Side-chain changes in a minibinder for a Mastigocoleus coiled coil protein

The target is a coiled coil domain-containing protein from Mastigocoleus.

Target sequence: MESKQEYQKKMEAQLQNLQTKIDEFKVKASLAKADAKDAYDEQISILNTKQHEAKLKFQEIQKSSESAWEDMKSGMENAWNDLQTSFNKATANFK

Starting minibinder sequence: GPEEEAAVEAQVAGPSDEEAERFQRGLLEALAQFKARKRAEGIRYIPNDDVVEFISQAKAELLAQ

This is the structural model for those sequences.
């Protein structure tokens, strides 16, 4: 059975790893030609929103008690999957 | 693989492509230094707007060189 602390450490690492990849995507977007810039900006806006939502869910788990945190797991997993899906879509549109 | 990539680059390579790659690497290095400075200040999560602003400023500084 996974502890709250083990889940937090795993999820924090996943969020930090994806943050790094998103920041690299932002660098590529900053160098995009003018005709692609609007599409990059749209994907960045989506990613920023989904990152914010995932970070809020992670904070809820951080603040919860040992007995209550598992009830929040599904919300965190949904936010993480949504963020990861949005990132995969963003990178698939631009190589 | 690497041999195929090298052959393609030799056929396509021009100064603007190499300049763009060097510029991107310089910008990524500047971003890594910015993040390292924030970690040293104890900041784990940099607001997205601050990252975008830094990239814009770093881009402007590199272009001025």
């Amino acid at each position: 059975m996974e502890s709250k602390q083990e889940y937090q450490k795993k999820m924090e690492a996943q969020l930090q790893n994806l943050q790094t990849k998103i920041d690299e995507f932002k660098v590529k977007a900053s160098l995009a030609k003018a005709d692609a810039k609007d599409a990059y900006d749209e994907q960045i806006s989506i990613l920023n929103t989904k990152q914010h939502e995932a970070k809020l869910k992670f904070q809820e788990i951080q603040k919860s008690s040992e007995s209550a945190w598992e009830d929040m797991k599904s919300g965190m997993e949904n936010a993480w999957n949504d963020l990861q899906t949005s990132f995969n879509k963003a990178t698939a549109n631009f190589k | 693989g690497p041999e195929e990539e090298a052959a393609v680059e030799a056929q396509v390579a021009g100064p603007s492509d190499e300049e763009a790659e060097r510029f991107q690497r310089g910008l990524l290095e500047a971003l890594a230094q910015f993040k390292a400075r924030k970690r040293a200040e104890g900041i784990r999560y940099i607001p997205n707007d601050d990252v975008v602003e830094f990239i814009s400023q770093a881009k402007a500084e590199l272009l001025a060189q």

All structures and effects on binding described here are computed estimates, and none has been tested by experiment.

The first mutant combines Q24W and L31N and is predicted to bind far more weakly than the starting design, our initial reference. In that design, binder Gln24 lies against target Lys28 and Leu31, and binder Leu31 against target Asp23. The mutant cannot be placed reliably on the target. Tryptophan may be too bulky, or asparagine too short and polar to replace leucine, but the two effects cannot be separated.

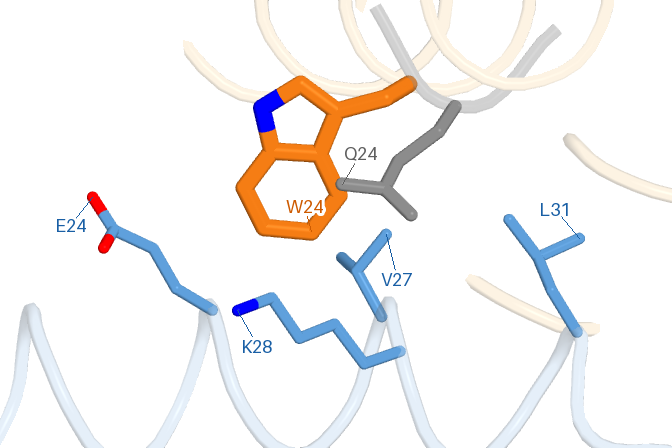
Q24W laid onto the reference pose near target Glu24, Val27, Lys28 and Leu31, with the old side chain gray, the new one orange and target residues blue. Dashes in these pictures mark polar contacts in a single prediction; the text goes by what most predictions agree on, which may be fewer bonds.

Q24I alone is predicted to impair binding and gives no dependable docking arrangement. Isoleucine branches close to the backbone and lacks a polar tip, so it probably suits the neighboring target Lys28 less well than glutamine does.

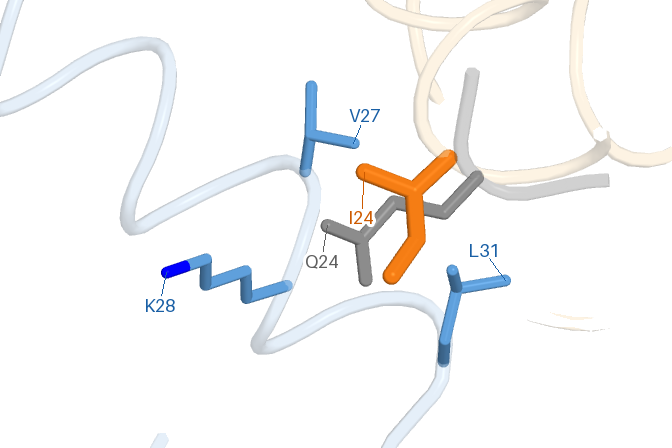
Q24I beside target Val27, Lys28 and Leu31.

The N48Y mutant is less likely to bind, by the model. Binder Asn48, in the third helix, hydrogen bonds to target Lys26 and Asn48. The placement of the mutant is uncertain, but a large ring plausibly cannot reproduce the bonds of a compact amide.

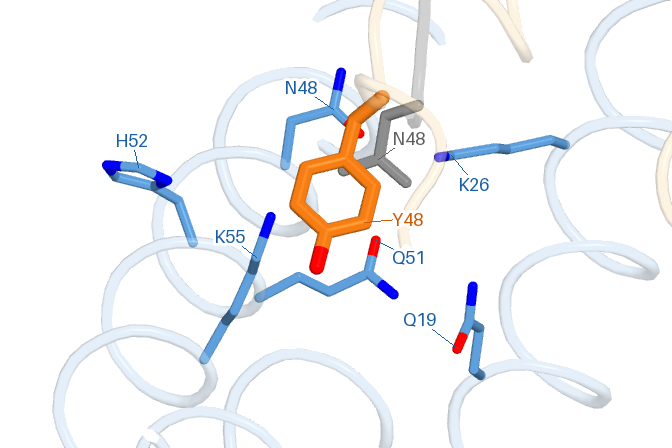
N48Y near target Lys26, Asn48, Gln51 and His52.

Together, N48T and I55E are predicted to impair binding severely, and no clear complex emerges. Threonine may miss the hydrogen bonds of binder Asn48, while glutamate puts a charge where binder Ile55 rested against target Lys26 and Val27. Either could account for the loss.

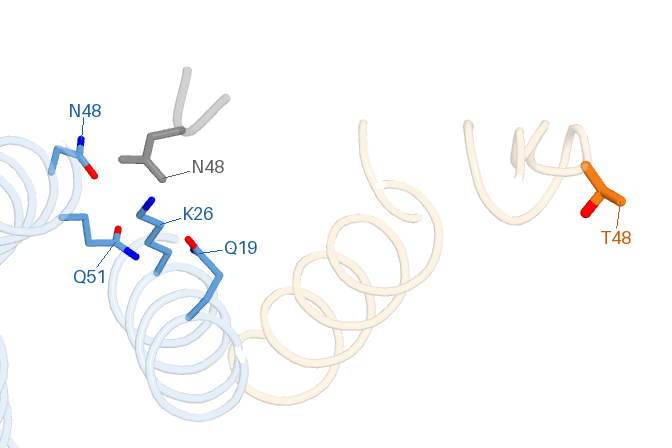
N48T laid onto the reference pose near target Gln19, Lys26, Asn48 and Gln51.

With N48D and I55V at the same positions, the design is predicted to bind more weakly, though the drop is smaller. Its contacts are again unresolved. Aspartate keeps the shape of asparagine but cannot donate a side-chain hydrogen bond, and valine remains hydrophobic but is one carbon smaller than isoleucine. This closer resemblance may explain the milder penalty.

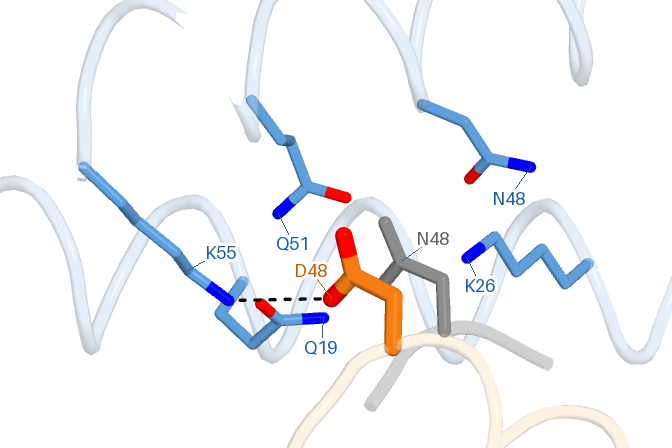
N48D among target Gln19, Lys26, Asn48, Gln51 and Lys55.

Q24E is predicted to improve binding greatly. Like the glutamine it replaces in the second helix, binder Glu24 touches target Leu31, but its negative charge turns simple contact with target Lys28 into a salt bridge. Binder Arg44 also gains a backbone hydrogen bond to target Gln16. Unlike tryptophan or isoleucine, glutamate keeps the original shape while complementing the lysine, which probably explains the gain. This mutant becomes the reference.

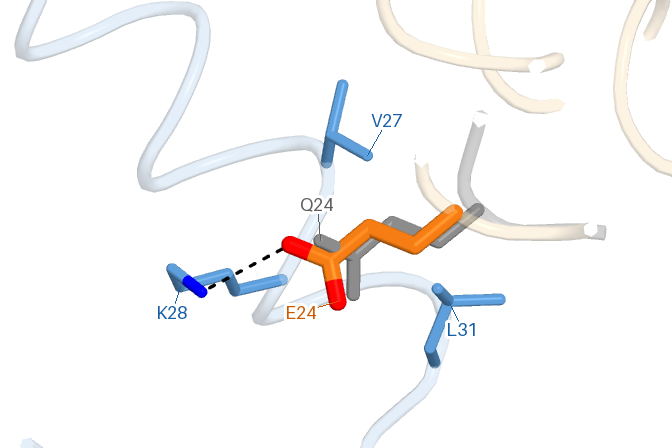
Q24E beside target Val27, Lys28 and Leu31.

By the model, K35Y makes the new reference much less likely to bind. Binder Lys35, further along the second helix, forms a salt bridge with target Asp23. The mutant has no trustworthy bound structure, but tyrosine cannot supply that charge, and its rigid ring may fit poorly where a flexible chain lay.

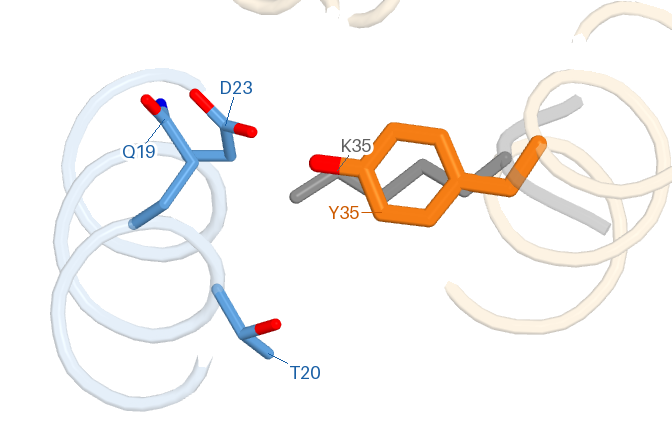
K35Y laid onto the reference pose near target Gln19, Thr20 and Asp23.

The mutant carrying L31Y and Y45F is predicted to bind much more tightly. Where binder Leu31 only leaned on target Asp23, Tyr31 hydrogen bonds to it and also reaches target Glu24. In the loop before the third helix, binder Tyr45 touched target Gln16 and Lys55; Phe45 keeps both and adds Glu12, Leu15, Gln19 and Phe58. Losing the hydroxyl may let the ring settle against the nonpolar leucine and phenylalanine.

Elsewhere, binder Lys35 gains a hydrogen bond to target Thr20, binder Arg39 meets target Gln16, and binder Ile46 makes a backbone hydrogen bond to target Gln19. The salt bridges of binder Glu24 and Lys35 are lost. Both mutations join Q24E in the reference, although this comparison cannot divide the credit between them.

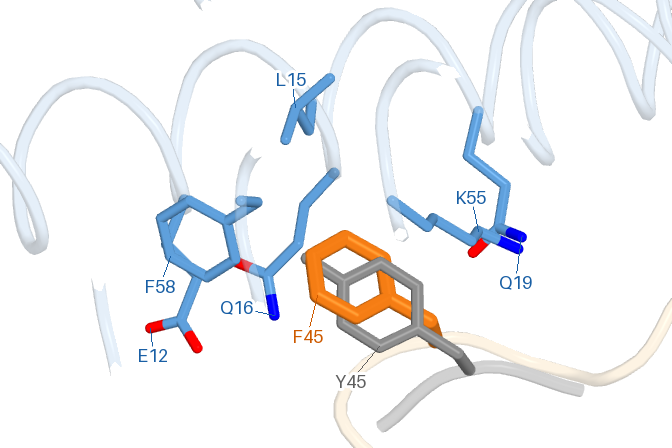
Y45F among target Glu12, Leu15, Gln16, Gln19, Lys55 and Phe58.

Combining L28E with N48Q is predicted to impair binding sharply. Binder Leu28, in the second helix, sits against target Glu24 and Val27, whereas glutamate only grazes target Val27 and Lys28 and may be repelled by target Glu24. Binder Gln48 gives up the hydrogen bond to target Lys26 for one to the backbone of target Asn48. Binder Tyr31, Phe45 and Lys59 also lose some of their packing, although Tyr31 picks up target Thr20, so the disturbance appears to spread along the interface.

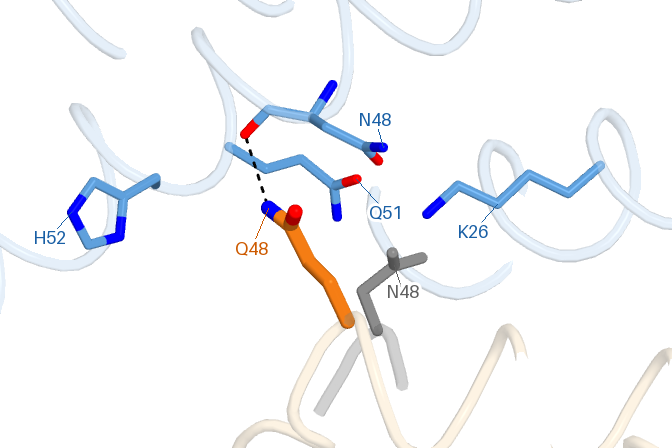
N48Q near target Lys26, Asn48, Gln51 and His52.

A mutant with F45M and K59P is far less likely to bind, by the model, and its position on the target is unclear. Methionine removes the flat ring from the binder loop. Proline probably distorts the third helix, and it replaces a lysine that hydrogen bonds to the backbone of target Ser30 and touches target Leu31. Either mutation could be responsible.

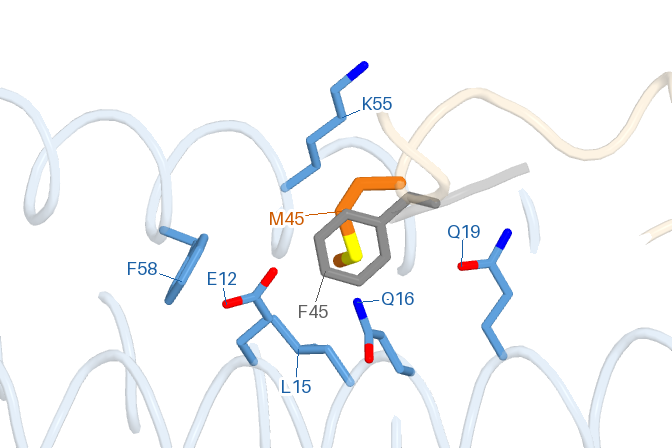
F45M among target Glu12, Leu15, Gln16, Gln19, Lys55 and Phe58.

With L28V and R39L, the design is predicted to bind much more weakly. Binder Val28 loses target Glu24 and scarcely reaches Val27, while binder Leu39 only brushes target Gln16, against which the arginine rested. Both new side chains are shorter, suggesting that the second helix no longer fills the gap to the target.

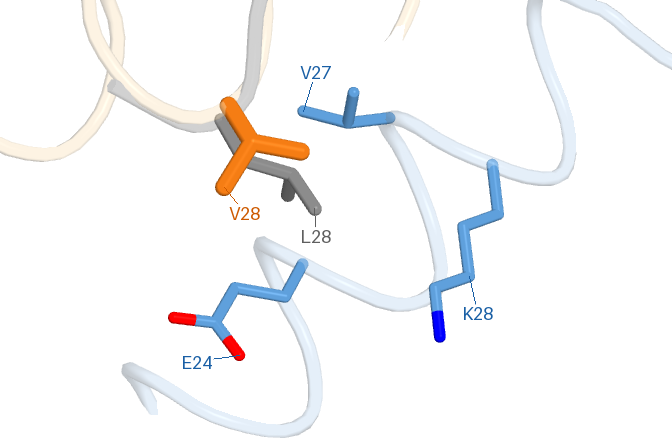
L28V beside target Glu24, Val27 and Lys28.

F23L leaves predicted binding essentially unchanged and is not kept. Phenylalanine and leucine at this second-helix position both contact target Leu31, so an aromatic ring seems unnecessary.

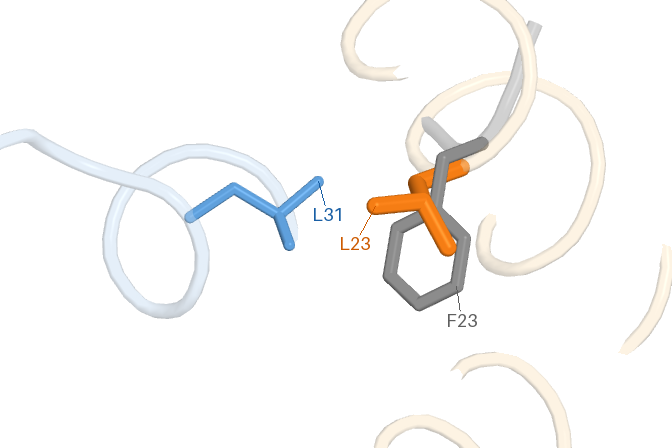
F23L beside target Leu31.

The pair Y31L and R39K is also predicted to have little effect on binding, and the reference stands. Binder Leu31 still lies against target Asp23 and Glu24 but lacks tyrosine's hydrogen bond, and binder Lys39 makes no lasting contact. Binder Lys35 trades its bond to target Thr20 for the salt bridge with Asp23, and binder Glu24 again pairs with target Lys28, which may offset the losses. That leucine can return without a net cost hints that Phe45 supplied much of the earlier joint gain, though R39K clouds the comparison.

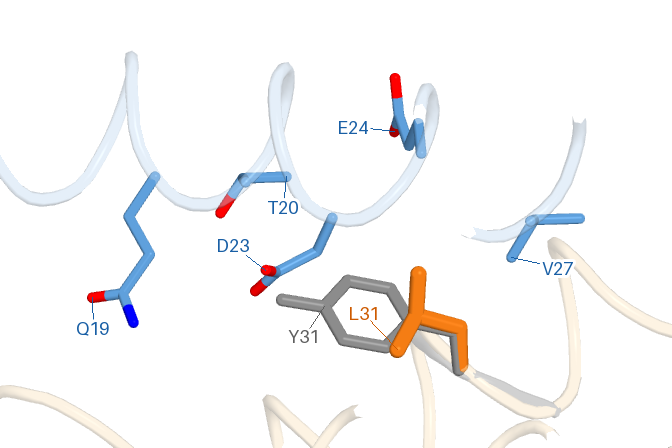
Y31L near target Thr20, Asp23, Glu24 and Val27.

P15L together with F23L is predicted to improve binding. Binder Leu23 keeps the contact with target Leu31, while neither proline nor leucine at position 15, in the loop after the first helix, steadily touches the target. Binder Val12 now reaches target Leu31, and binder Glu24 regains its salt bridge with target Lys28. Since F23L alone was neutral, P15L appears to matter, by itself or in combination. Its own contacts do not explain why; a more flexible loop may let the helices adjust. Both mutations enter the reference.

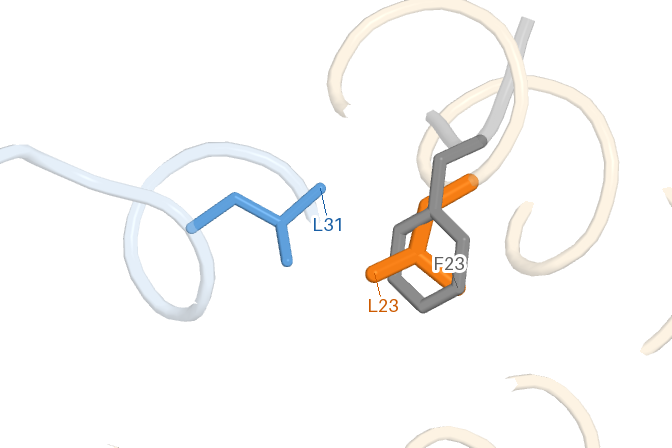
F23L, here made alongside P15L, next to target Leu31.

The F45R mutant is predicted to bind more weakly. Binder Phe45 nestles among target Glu12, Leu15, Gln16, Lys55 and Phe58, but arginine makes only glancing contact with target Leu15, Gln19 and Phe58. The salt bridge of binder Glu24 and the backbone hydrogen bond of binder Arg44 also disappear. A flexible, charged side chain seems a poor substitute for a ring on this partly nonpolar patch.

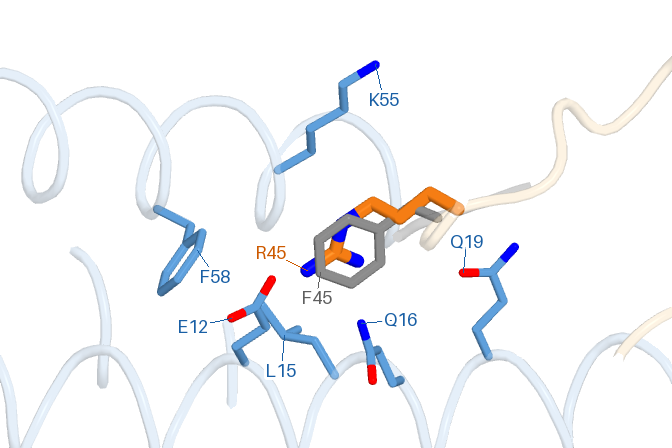
F45R among target Glu12, Leu15, Gln16, Gln19, Lys55 and Phe58.

By the model, the L28I mutant is about as likely to bind as the reference, and it is not adopted. Isoleucine keeps contact with target Glu24 but loses Val27. That contact thus seems dispensable when a hydrophobic side chain of leucine's size remains.

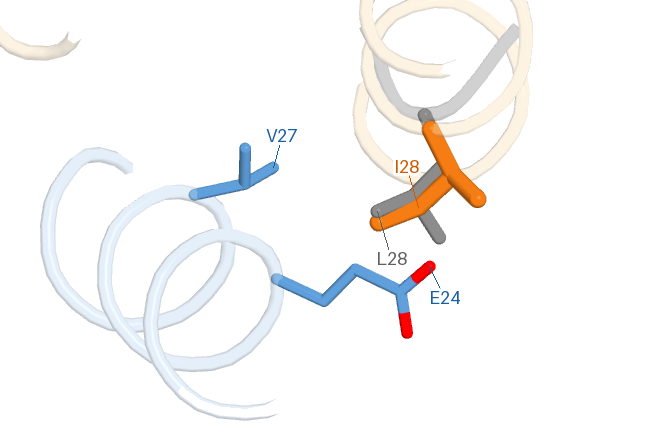
L28I beside target Glu24 and Val27.

The best design overall carries P15L, F23L, Q24E, L31Y and Y45F. It has a confidently modeled interface and is predicted to bind far more tightly than the starting design.

Final sequence: GPEEEAAVEAQVAGLSDEEAERLERGLLEAYAQFKARKRAEGIRFIPNDDVVEFISQAKAELLAQ

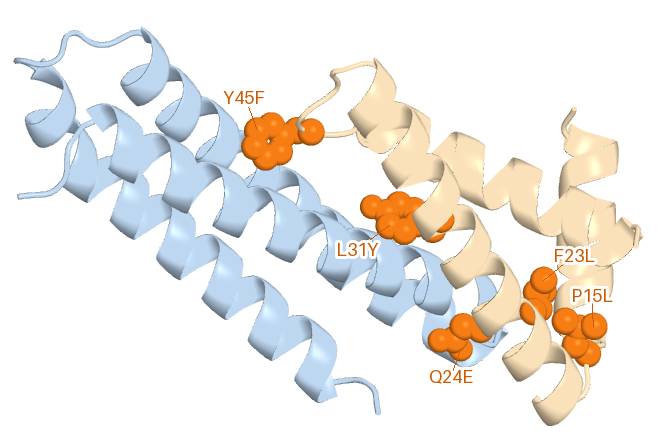
The final complex, with the target pale blue, the binder pale orange and side chains that differ from the start as orange spheres.

For this target, the predictions favor hydrophobic contact bordered by matched polar groups. Binder Val12, Leu23, Leu27, Leu28 and Ile55 cover the region around target Val27 and Leu31, with phenylalanine tolerated at position 23 and isoleucine at 28. Binder Phe45 offers a nonpolar ring to a second patch around target Leu15 and Phe58. Position 31 appears to accept tyrosine or leucine, and leucine is favored over proline at loop position 15, at least alongside Leu23.

Among the binder's polar positions, the predictions favor glutamate at 24 for target Lys28, lysine at 35 for target Thr20 or Asp23, and asparagine at 48 for target Lys26. Binder Arg39 and Arg44 add contacts around target Gln16 and Glu12, and binder Lys59 holds target Ser30. Single mutations argue against isoleucine at 24, tyrosine at 35 or 48, and arginine at 45. Paired mutations warn, less certainly, against acidic or smaller side chains at 28 and 55, and against proline in the third helix.